The target is human Ras and Rab interactor 2 (VPS9 domain).

Target sequence: DGSWKQLKENLQLVRQRNPQELGVFAPTPDFVDVEKIKVKFMTMQKMYSPEKKVMLLLRVCKLIYTVMENNSGRMYGADDFLPVLTYVIAQCDMLELDTEIEYMMELLDPSLLHGEGGYYLTSAYGALSLIKNFQEEQAA

Starting nanobody, numbered sequentially: EVQLVESGGGLVQPGRSLTLSCAASGFTLSDFLVGWYRQAPGKQRELVAAIVSNKNIYADSVKGRFTISRDNAKNSIYLQMNSLRPEDTALYYCAALSPELPSGYWGQGTQVTVSS

All structures and binding outcomes here are computed predictions, with none measured experimentally.

## Variant 1: Glu100Tyr

Glu100Tyr, in CDR3, is predicted to be neutral, so the start remains the best design so far. The glutamate has no stable partner, whereas tyrosine hydrogen-bonds to target Glu69 and rests against Met75. Two hydrogen bonds disappear elsewhere, possibly offsetting the gain.

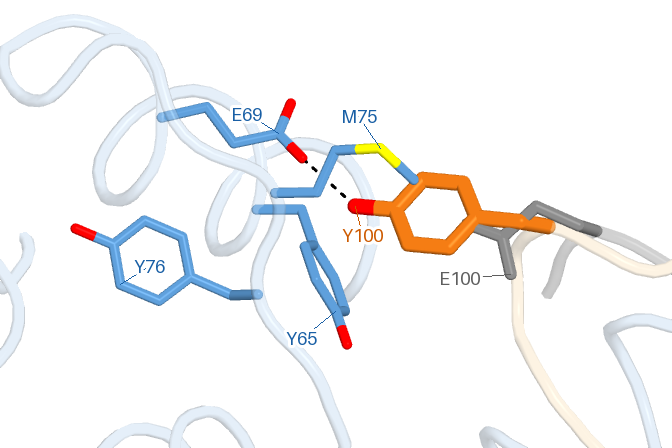
Glu100Tyr, with the old side chain gray, the new one orange, and target Tyr65, Glu69, Met75 and Tyr76 blue. Throughout, dashed lines are the polar contacts of just the one model drawn; the discussion ignores those that don't recur across predictions.

## Variant 2: Ile57Tyr

Ile57Tyr, in CDR2, ranks far lower than the start and is dropped. Isoleucine lies against target Tyr125, Gly126 and Leu130, where the glycine lets a side chain approach the helix closely. Tyrosine may be too bulky here, but this variant cannot be placed reliably on the target, so its contacts are unknown.

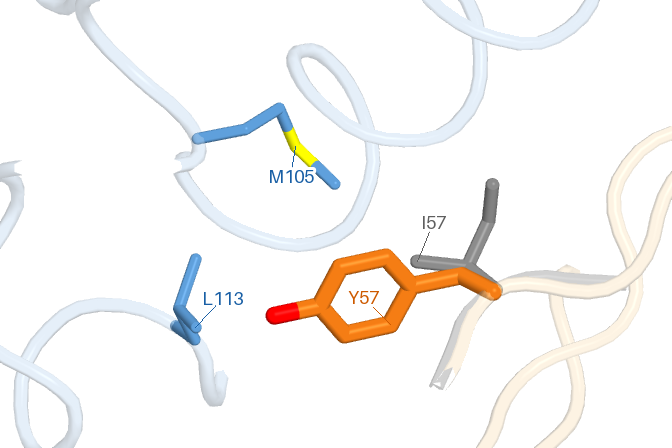
Ile57Tyr, with the old binder laid onto the new pose, and target Met105 and Leu113.

## Variant 3: Asn54Thr

The CDR2 change Asn54Thr ranks level with the start and is not kept. Asparagine only grazes target Asp79, and threonine makes no lasting contact, suggesting that this side chain contributes little.

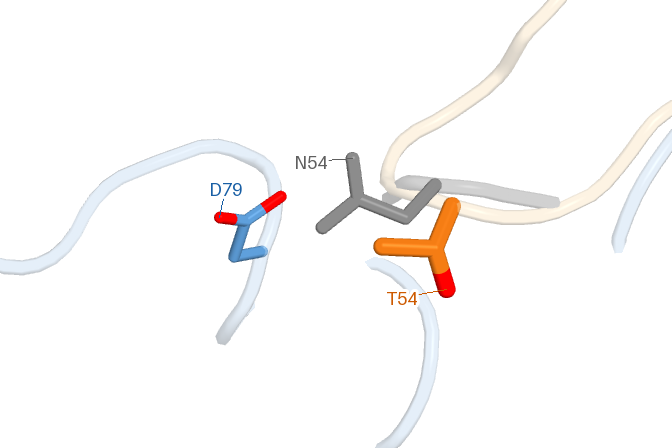
Asn54Thr beside target Asp79.

## Variant 4: Ser53Ala and Asn56Pro

Together, Ser53Ala and Asn56Pro in CDR2 are predicted to be neutral, and the start stays in place. Alanine keeps serine's packing against target Asp79 and Leu82 but loses its hydrogen bond to the Ala78 backbone. Binder position 56 has no stable contact either way, and contacts elsewhere are both gained and lost.

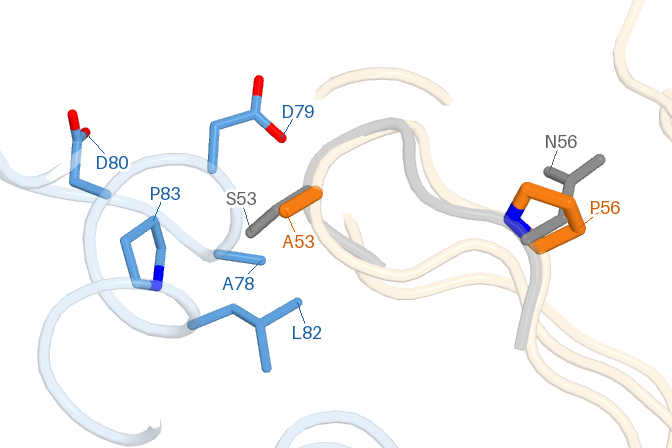
Ser53Ala and Asn56Pro with target Ala78, Asp79 and Leu82.

## Variant 5: Ala59Met

Ala59Met, in CDR2, ranks about the same as the start and is set aside. Methionine packs against target Tyr125, which alanine hardly reaches, but the backbone of binder Asp60 loses its hydrogen bond to that same tyrosine.

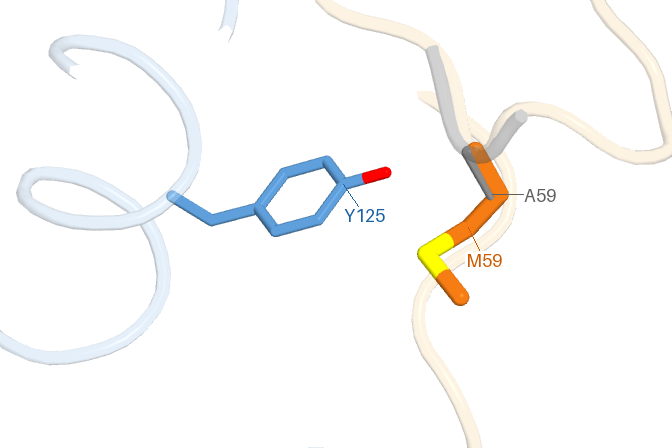
Ala59Met beside target Tyr125.

## Variant 6: Ser53Tyr and Ala59Met

Combining Ser53Tyr with Ala59Met is predicted to be harmful relative to the start, so neither is kept. Tyrosine retains serine's contacts, adds packing against target Ala78 and Phe81, and hydrogen-bonds to target Tyr119. Methionine here only brushes target Tyr125.

Since Ala59Met alone is neutral, the tyrosine or the pairing is the likely cause. The richer local contacts do not explain the decline, though binder Arg45 does lose its packing against target Leu113.

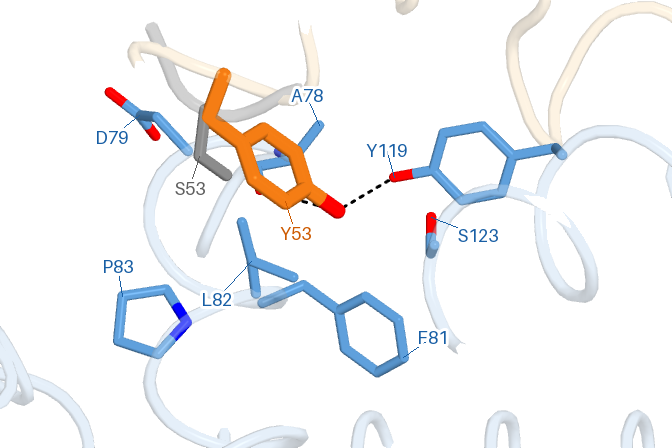
Ser53Tyr among target Ala78, Asp79, Phe81, Leu82 and Tyr119.

## Variant 7: Ser53Gly and Lys55Leu

With Ser53Gly and Lys55Leu in CDR2, the design ranks lower than the start and is dropped. Leucine keeps lysine's contact with target Leu130 and adds Leu82, while glycine gives up serine's hydrogen bond and most of its packing. Removing that side chain may loosen the loop, but the two effects are not separated.

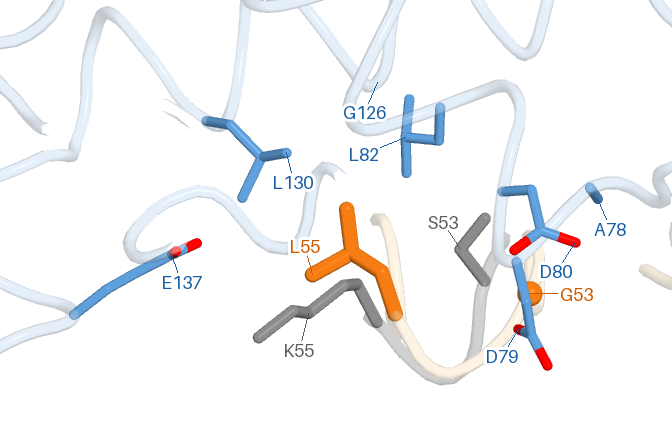
Ser53Gly and Lys55Leu with target Ala78, Asp79, Leu82 and Leu130.

## Variant 8: Ser53Ala and Glu100Tyr

Ser53Ala with Glu100Tyr ranks higher than the start and becomes the best design so far. Alanine still sits against target Asp79 and Leu82, and a hydrogen bond from its backbone to Asp79 replaces serine's bond to Ala78. Tyrosine, unlike the unengaged glutamate, meets target Met75 and hydrogen-bonds to Glu69 and the Tyr76 backbone. Each change also appears in a neutral variant, so the benefit may depend on having both.

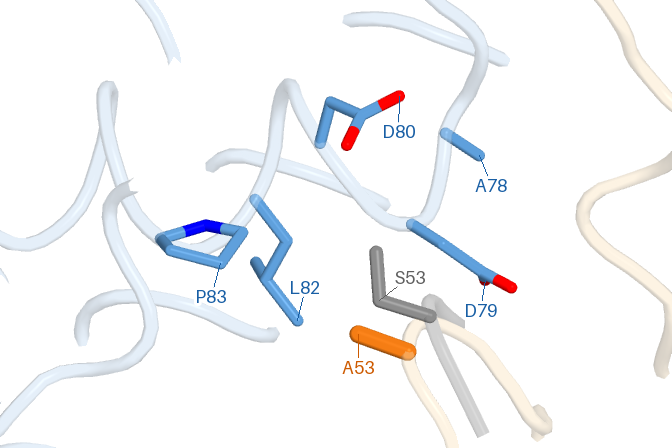
Ser53Ala near target Ala78, Asp79 and Leu82.

## Variant 9: Ala59Trp

Adding Ala59Trp to variant 8 is predicted to be harmless, but brings no gain and is not retained. Where alanine only skims target Tyr125, the large ring covers Met105, Glu106 and Tyr125. As with methionine, extra packing here does not raise the ranking.

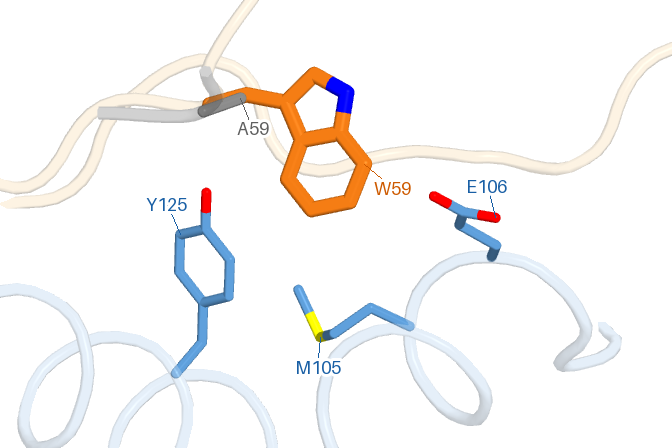
Ala59Trp with target Met105, Glu106 and Tyr125.

## Variant 10: Leu29Val and Lys55Val

Leu29Val in CDR1 and Lys55Val in CDR2 together rank slightly higher than variant 8, and both carry forward. Binder position 29 has no lasting contact before or after. At 55, valine trades lysine's salt bridge with target Glu137 for packing against Leu82 and Gly126, while keeping Leu130. A nonpolar side chain plausibly suits this leucine-lined patch, although neither change is tested alone.

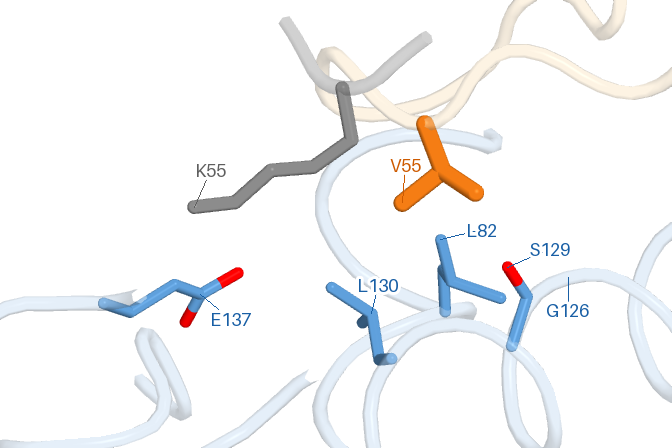
Lys55Val with target Leu82, Gly126, Leu130 and Glu137.

## Variant 11: Ser30Lys and Tyr100Met

The pair Ser30Lys and Tyr100Met is predicted to be neutral, leaving variant 10 the best design so far. Methionine loses tyrosine's contacts with target Glu69 and Met75. In CDR1, lysine forms a backbone-to-backbone hydrogen bond with target Asp79, which serine only grazes. The effects may cancel, or the tyrosine may matter less than its contacts suggest.

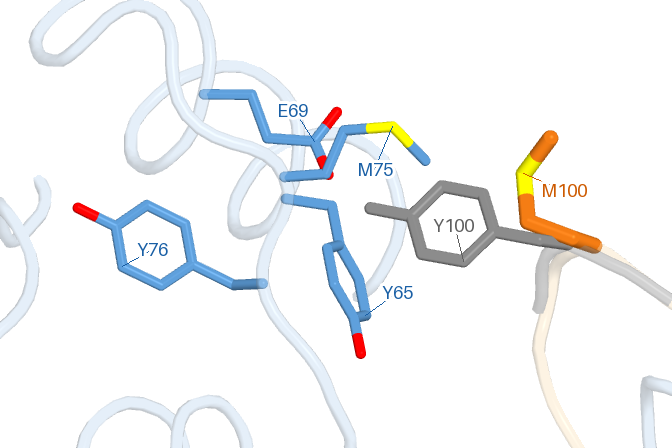
Tyr100Met with target Tyr65, Glu69, Met75 and Tyr76.

## Variant 12: Asn56Pro

Asn56Pro is predicted to be beneficial when added to variant 10, giving the best design so far. Neither residue holds a contact with the target, though binder Ser30 gains a backbone hydrogen bond to target Asp79. Proline restricts the backbone and may steady CDR2 in a favorable shape. Any such effect seems to depend on the surrounding sequence, since variant 4 has this proline without gain.

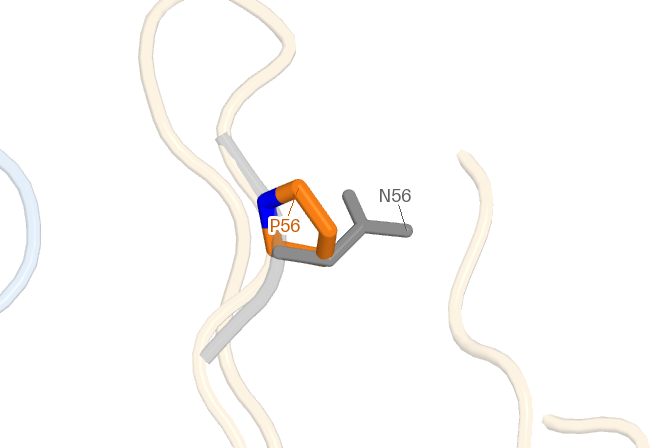
Asn56Pro, with no target residue close enough to draw.

## Variant 13: Val55Leu and Ser103Glu

Val55Leu with Ser103Glu ranks alongside variant 12, and neither is adopted. Leucine meets target Leu82, Gly126 and Leu130 just as valine does, suggesting that the patch accepts either. In CDR3, glutamate makes only glancing contact with target His114, as serine does.

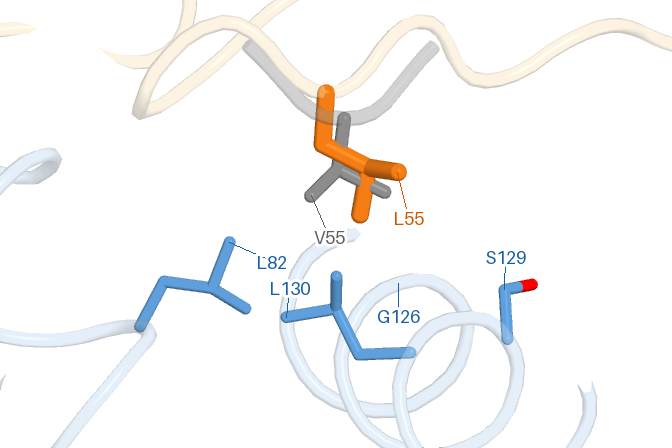
Val55Leu among target Leu82, Gly126, Ser129 and Leu130.

## Variant 14: Ala53Lys

Against variant 12, Ala53Lys is predicted to be neutral and is not kept. Lysine preserves the backbone hydrogen bond and packing with target Asp79, and touches Pro83 in place of Leu82. Size alone therefore seems not to limit this position, where a flexible chain may adapt more easily than a ring.

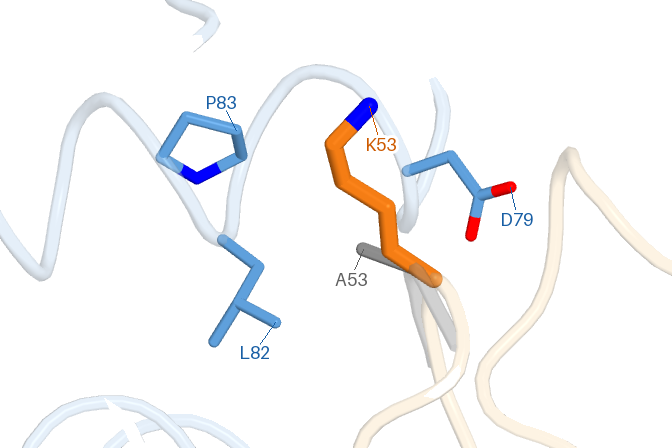
Ala53Lys with target Asp79, Leu82 and Pro83.

## Final design

Variant 12 is the overall best and ranks far higher than the start. It carries Leu29Val, Ser53Ala, Lys55Val, Asn56Pro and Glu100Tyr, and its interface is modelled with confidence.

Final sequence: EVQLVESGGGLVQPGRSLTLSCAASGFTVSDFLVGWYRQAPGKQRELVAAIVANVPIYADSVKGRFTISRDNAKNSIYLQMNSLRPEDTALYYCAALSPYLPSGYWGQGTQVTVSS

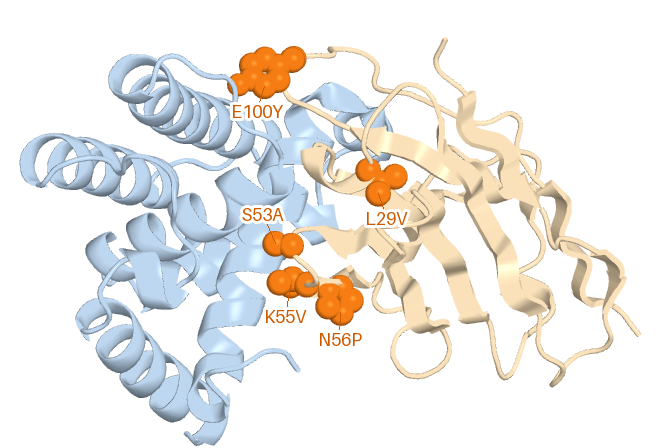
The final complex, with the target pale blue, the binder pale orange, and side chains that differ from the start as orange spheres.

## What the target wants

The predictions favor aliphatic CDR2 side chains against the target's helices: valine or leucine at binder position 55 for target Leu82, Gly126 and Leu130, and isoleucine at 57 for target Thr122, Tyr125 and Gly126. They also favor alanine at 53, beside target Asp79, paired with tyrosine at 100, which reaches target Tyr65, Glu69 and Met75. In that setting, proline at 56 helps, apparently indirectly.

Binder Leu33, Leu97 and Pro99 gather around target Tyr119, while framework Tyr37, Arg45 and Trp106 meet target His114, though no variant tests these positions.

The predictions argue most strongly against tyrosine at binder position 57 and, less certainly, against tyrosine or glycine at 53. Extra bulk at 59 adds contacts without any predicted benefit.